Client: The target is a plant-lineage (Streptophyta) DNA-directed RNA polymerase, possibly just one domain of it: MQFTLSFYCFPVSFSPFYFRLETRKKKPFGPRLNYNAEEAVEYQLEALKYNDKPRPDYGVEVMYRFAGFDPFERSTYFGRQFDLGQFERFRRIFHHSTYRVLLGHKEREILSRLWVEENQFKQRVWVRGARPEEEEIFQFTMVQRVGGSWDGYWLTESLTNNDGDAFSGGVAY

My starting design is this 71-residue minibinder: MKVNLDDFSKAERVYREVKRRSEGLSLDEIIELAKELYSEIPDTEENKRDKRFAKVFIEDLEFVRRLLEAQ

Predicted complex (target, then binder):
Amino acid sequence: MQFTLSFYCFPVSFSPFYFRLETRKKKPFGPRLNYNAEEAVEYQLEALKYNDKPRPDYGVEVMYRFAGFDPFERSTYFGRQFDLGQFERFRRIFHHSTYRVLLGHKEREILSRLWVEENQFKQRVWVRGARPEEEEIFQFTMVQRVGGSWDGYWLTESLTNNDGDAFSGGVAY
Amino acid sequence: MKVNLDDFSKAERVYREVKRRSEGLSLDEIIELAKELYSEIPDTEENKRDKRFAKVFIEDLEFVRRLLEAQ
């Protein structure tokens, strides 16, 4: 394991990097086998920035596809246990919590990249929402799936608020 | 994982000082230095962003320490 101060990578915007195919064809959206962990995070963040293009809550839908929820298991995706087998519940949490800062955010900056192990990656992102006072730091925990229908895909195991309880403002579950 | 600290120089005082001294310190000493420098940043609205970024840096250092201890 290399140590010293080598754990902080400089983020470069991945928007040009994952090669927007300059075609008129509708592209499939969501996880792709050829995305690495950083590309998967960047794709999700870009979708959240333009959450309502081409349709309302498109970005939230992208997030849901990357989550790969099992409809029969509860999840700690947001750092608390929820039944997230229904998109509407997931969507409502995004809109009625601190996670809404991600929706249509104005700026973002990657703060850290940590490879916990070969199949687990953590990335912390500072985000400024639509208002200057709306700033949050989120942590993506990405896991490369082994086996099953998602074998080899980088999916989002959790998205948590770094500095506090995202639900302190009250959320209808 | 490899990290270049130059972009984190925007959380400037903490990152710069730790980078400057890191080769002479253990990881525990680096963490304590970072915490000490963090505590010296006044809790003002002007410093809010810098304090949050410095806190993230400290948390990442503590996480690295936990990873090393698990080996």

What is the site like?

Consultant: It consists mostly of target strands, with hydrophobic Leu111, Leu114, Val116, Trp126 and Ile137 among charged residues such as Glu109, Lys122, Arg124 and Glu135, plus Asp163 in a loop. All structures and binding outcomes here are computed from models of the interface, not measured. The starting design has no reliable docking position.

Client: The first step is p.Arg52Asp/p.Asp60Asn. What happens?

Consultant: Both sit in binder helix 3, with no assignable contacts. The pair underperforms in silico. It reverses one charge and removes another, but the binder remains unsettled, so no contact explains the loss.

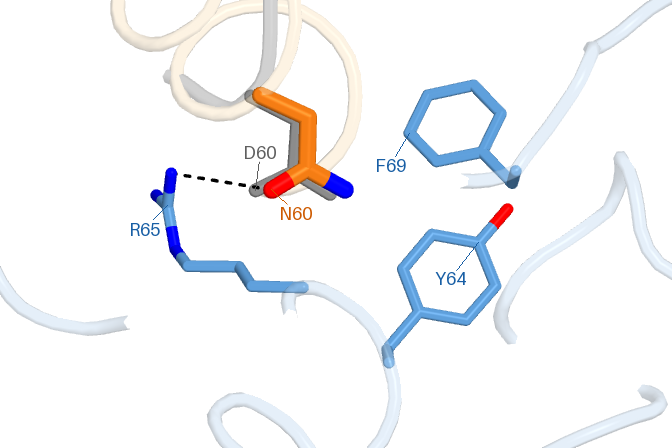
Binder p.Asp60Asn near target Tyr64, Arg65 and Phe69, with the old binder overlaid on the new pose, the old side chain gray, the new orange and the target blue. Each close-up shows one of several predicted models, with close polar atoms joined by dashes; the description keeps to bonds found in a majority of the models.

Client: And p.Ser22Phe/p.Phe63Ser?

Consultant: These positions, in helices 1 and 3, have no known partners. Computed binding is essentially unchanged. Relocating an aromatic ring this way yields no dependable pose.

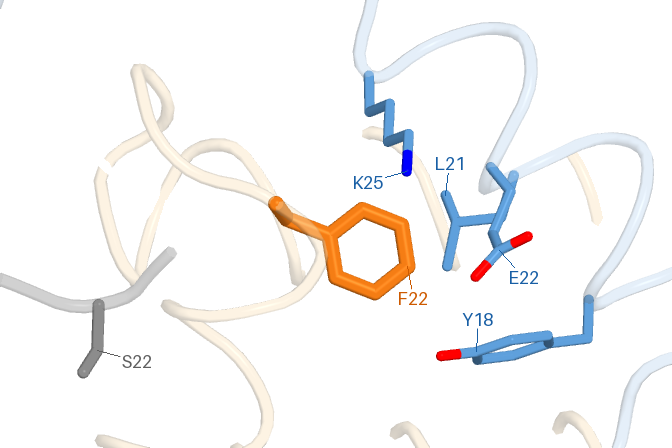
Binder p.Ser22Phe near target Tyr18, Leu21, Glu22 and Lys25, with the old binder overlaid on the new pose.

Client: What about p.Asn4Ser/p.Asp60Leu?

Consultant: Neither Asn4, in the N-terminal loop, nor Asp60 has a defined contact. The combination is predicted to impair binding. Leucine replaces a charge with a hydrocarbon, but with placement still uncertain, the cause is unclear.

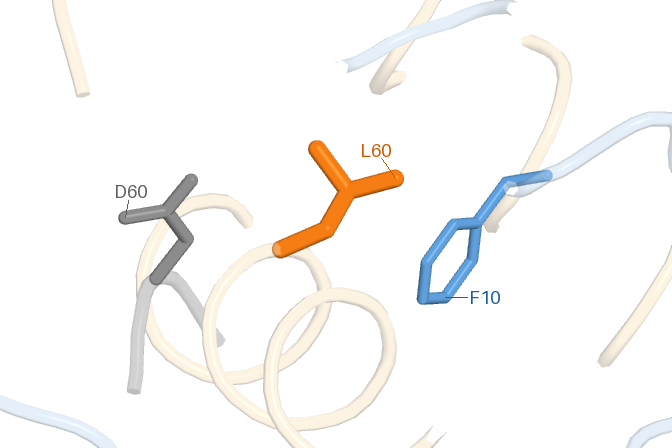
Binder p.Asp60Leu near target Phe10, with the old binder overlaid on the new pose.

Client: How does p.Asp60Ser/p.Phe63Leu do?

Consultant: Both helix 3 residues start without established partners. The variant comes out level in the prediction. Ser60 hydrogen-bonds to target Arg124 and Leu63 grazes target Lys122, apparently too little to matter.

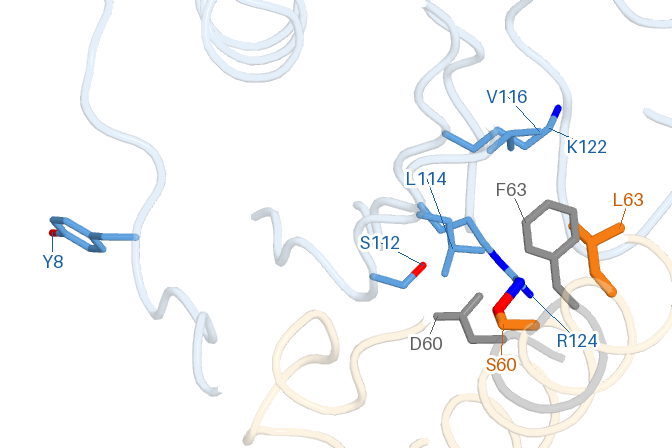
Binder p.Asp60Ser/p.Phe63Leu with target Ser112, Leu114, Val116, Lys122 and Arg124.

Client: Next is p.Val56Leu/p.Phe57Ile.

Consultant: These hydrophobic neighbors in helix 3 have no contacts to go on. Computed binding goes down. The shapes change while the chemistry stays similar, and no trustworthy pose shows why that matters.

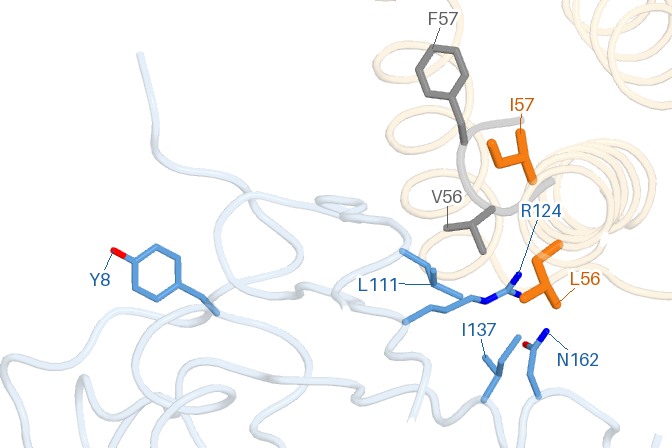
Binder p.Val56Leu/p.Phe57Ile with target Leu111, Arg124, Ile137 and Asn162.

Client: What does p.Lys19Arg do?

Consultant: Lys19, in helix 1, has no identified partner. The mutation performs about the same in silico. Arginine keeps the charge and finds no lasting hold on the target.

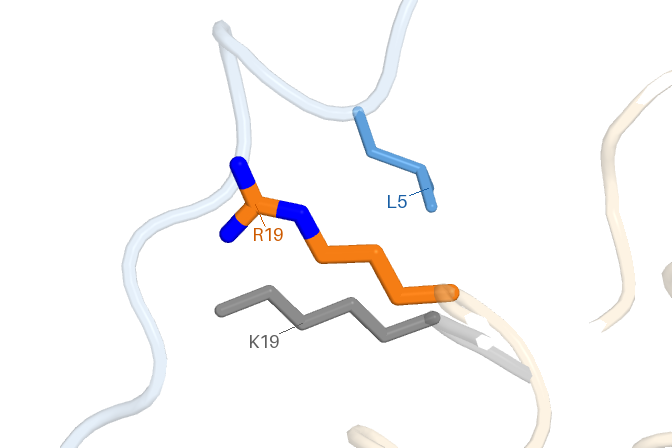
Binder p.Lys19Arg near target Leu5, with the old binder overlaid on the new pose.

Client: And p.Lys2Tyr/p.Asp7Arg?

Consultant: Both lie in the N-terminal loop, their contacts undefined. Predicted binding hardly moves, and the binder's position stays unresolved.

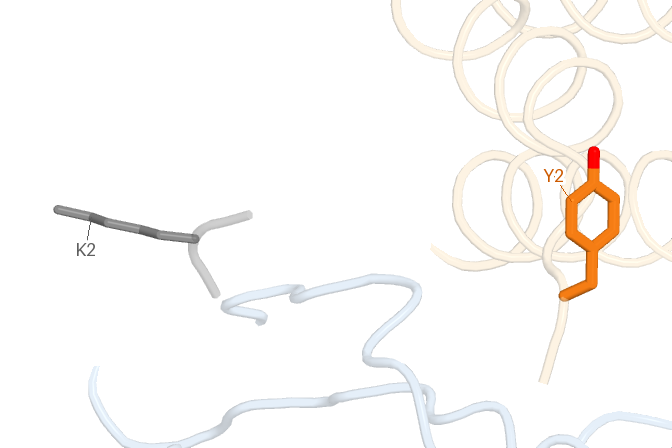
Binder p.Lys2Tyr, with the old binder overlaid on the new pose and no target residue close enough to draw.

Client: How about p.Val56Tyr/p.Asp60Val?

Consultant: They lie a turn apart on helix 3, again without assigned partners. This pair comes out behind in the prediction. The added bulk or lost charge could be responsible, but there is no settled interface to tell us.

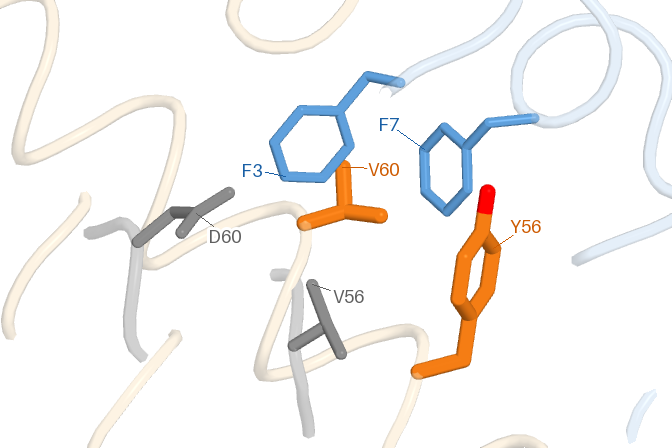
Binder p.Val56Tyr/p.Asp60Val near target Phe3 and Phe7, with the old binder overlaid on the new pose.

Client: What of p.Leu27Ile?

Consultant: Leu27 is in helix 2, with no known target contact. Computed binding holds steady, and docking remains uncertain. The starting design is still the current lead.

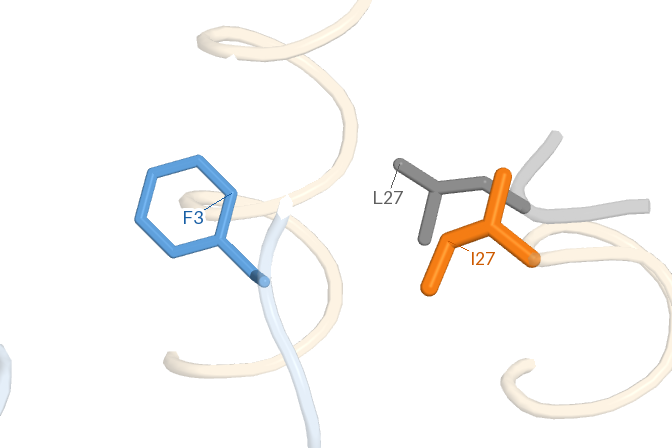
Binder p.Leu27Ile with target Phe3.

Client: Then p.Tyr15Val/p.Val64Ile?

Consultant: Tyr15 in helix 1 and Val64 in helix 3 have no defined partners. The variant outperforms the start by a wide margin in silico and becomes the current lead. The binder now settles on the strands, with Ile64 against target Leu114, while Val15 makes no persistent target contact. Isoleucine's extra carbon may fill a hydrophobic gap, and removing tyrosine may change how the helices fit together. Neither mutation is tested alone, so they share the credit.

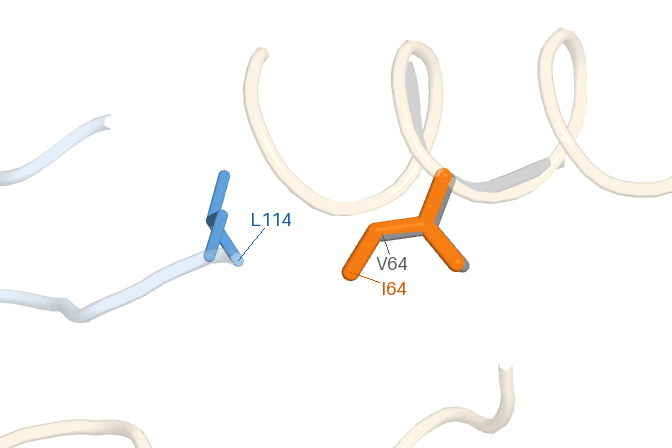
Binder p.Val64Ile with target Leu114, the old binder overlaid on the new pose.

Client: On that lead, what about p.Ser9Tyr/p.Phe53Tyr?

Consultant: Ser9, in the loop, hydrogen-bonds to target Glu109 and meets target Leu111 through both packing and a backbone hydrogen bond. Phe53, in helix 3, nestles against target Leu111, Trp126 and Ile137. Computed binding goes down sharply.

The binder shifts. Tyr9 leans on target Arg113, and Tyr53 keeps Leu111 and hydrogen-bonds to Glu109 but leaves Trp126 and Ile137. Binder Asp7 loses its backbone bond to Arg113, and binder Ala11 and Glu12 lose their packing. New salt bridges, from binder Lys48 to target Glu135 and binder Arg49 to target Glu109, don't compensate. Tyrosine may be too large for the loop, too polar for the hydrophobic patch, or both.

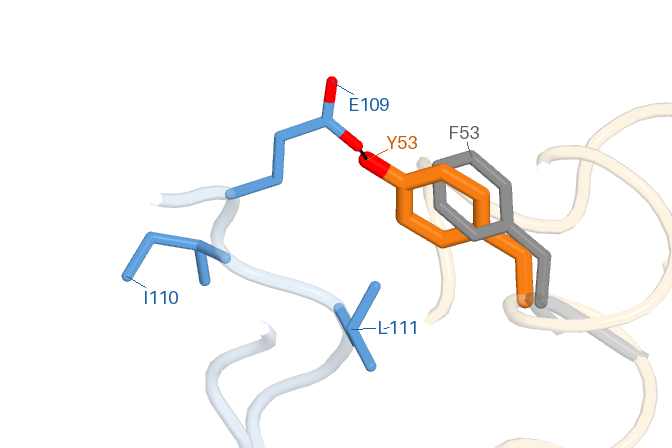
Binder p.Phe53Tyr with target Glu109, Ile110 and Leu111, the old binder overlaid on the new pose.

Client: And p.Phe63Leu by itself?

Consultant: In the current lead, Phe63 rests on target Val116 and Lys122. The mutation is predicted to improve binding and is carried forward. Leu63 retains only Lys122, so added contact isn't the explanation. A smaller side chain may sit more comfortably along the lysine's hydrocarbon stem. Its earlier neutral showing comes alongside p.Asp60Ser and without the mutations at 15 and 64, so context probably matters.

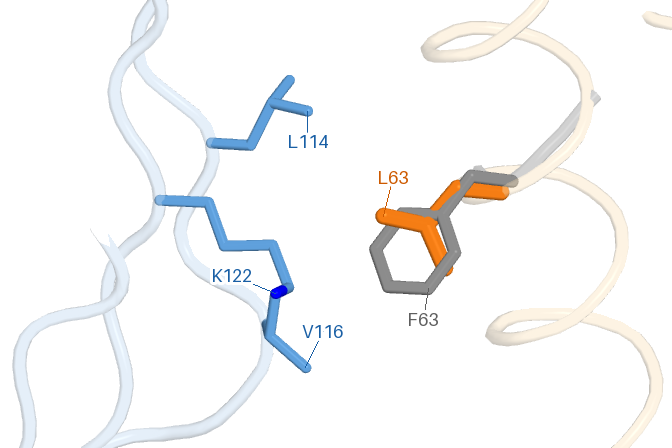
Binder p.Phe63Leu with target Leu114, Val116 and Lys122.

Client: What does p.Lys55Arg bring?

Consultant: Lys55, in helix 3, only brushes target Asp163. The prediction is roughly a tie, so the current lead stays. Arg55 does form a salt bridge with Asp163, but water may compete for that pairing and leave little net gain.

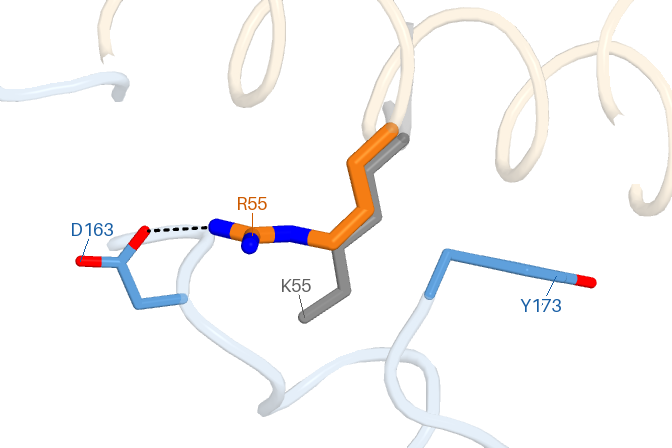
Binder p.Lys55Arg with target Asp163 and Tyr173.

Client: How does p.Glu59Ser/p.Leu67Met fare?

Consultant: On helix 3, Glu59 forms a salt bridge with target Arg124, and Leu67 lies against target Val116. The pair underperforms in silico. The binder docks differently, with Ser59 hydrogen-bonded to Arg124 and Met67 still on Val116. Losing the charge pairing is a plausible cause, though methionine's flexibility could contribute.

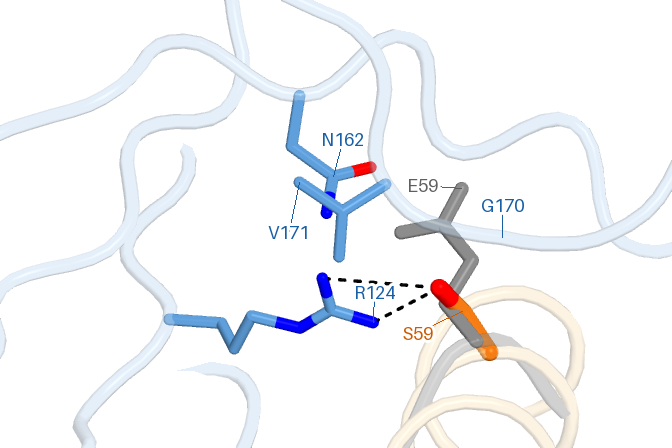
Binder p.Glu59Ser with target Arg124, Asn162, Gly170 and Val171, the old binder overlaid on the new pose.

Client: And p.Lys55Arg/p.Asp60Glu?

Consultant: Lys55 just reaches target Asp163. Asp60 hydrogen-bonds to target Ser112, sits against target Leu114 and Arg124, and forms a salt bridge with that arginine. The variant comes out far behind in the prediction.

Glu60 keeps Ser112 and Arg124 but loses Leu114, and Arg55 has no stable partner. Binder Arg52 gains packing on target Glu136 and Ile137, and binder Val56 a backbone hydrogen bond to Arg124, without rescuing it. Since p.Lys55Arg alone is neutral, suspicion falls on glutamate, or on the combination. Its extra length probably spoils a close fit.

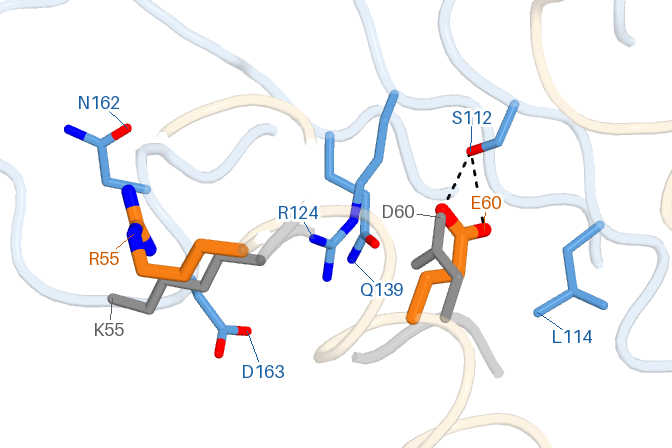
Binder p.Lys55Arg/p.Asp60Glu with target Ser112, Leu114, Arg124, Gln139, Asn162 and Asp163.

Client: What about p.Arg49Lys?

Consultant: Arg49, in helix 3, lies on target Trp126 and forms a salt bridge with target Glu135, despite the like charge of target Arg128 nearby. The mutation is predicted to impair binding severely.

Lys49 merely skims target Glu109, and the binder moves. Binder Lys48 takes over Glu135 and binder Arg52 settles on target Leu111 and Trp126, but the loop's hydrogen bonds from Asp7 and Ser9 disappear. Arginine's flat guanidinium group can lie on an aromatic ring while pairing with a carboxylate, a double role that lysine probably cannot fill.

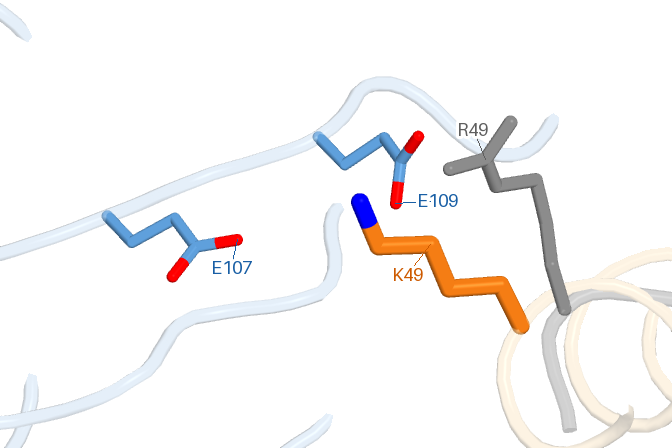
Binder p.Arg49Lys with target Glu107 and Glu109, the old binder overlaid on the new pose.

Client: Which design is best overall?

Consultant: It is p.Tyr15Val/p.Phe63Leu/p.Val64Ile, which has a confidently modelled interface and far outperforms the start in silico: MKVNLDDFSKAERVVREVKRRSEGLSLDEIIELAKELYSEIPDTEENKRDKRFAKVFIEDLELIRRLLEAQ

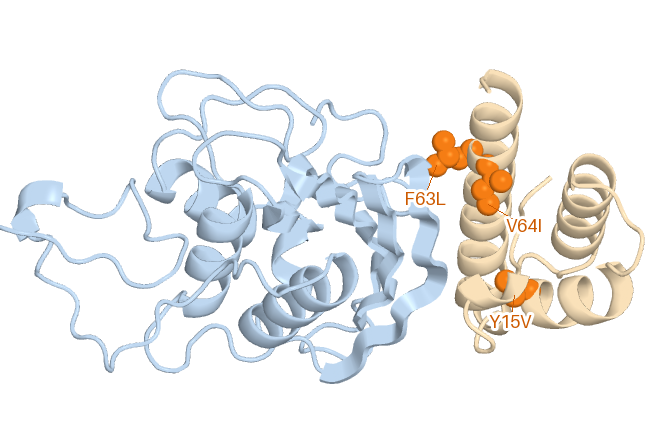
The whole final complex, target pale blue and binder pale orange, with side chains that differ from the start as orange spheres.

Client: So what does this target want from a binder?

Consultant: The predictions favor a loop and a helix working together. In the loop, binder Asp7 and Ser9 make backbone bonds to target Arg113 and Leu111, while binder Phe8 covers target Ser112 and Leu114. A small polar residue seems to suit position 9.

Along helix 3, they favor hydrophobic side chains: binder Phe53 on target Leu111, Trp126 and Ile137, Val56 on Ile137 and Arg124, Leu63 on Lys122, Ile64 on Leu114, and Leu67 on Val116. Ile64 comes paired with Val15, away from the interface. Charges complete the fit: binder Arg49 meets target Trp126 and Glu135, Arg52 meets Glu136 and Asp163, and Glu59 and the short Asp60 both engage Arg124.

They argue against lysine at 49 and prefer leucine to phenylalanine at 63. On evidence from paired mutations, they also disfavor tyrosines at 9 and 53, serine at 59 with methionine at 67, and glutamate at 60. Keeping the charge is not always enough, and an extra salt bridge need not raise predicted binding.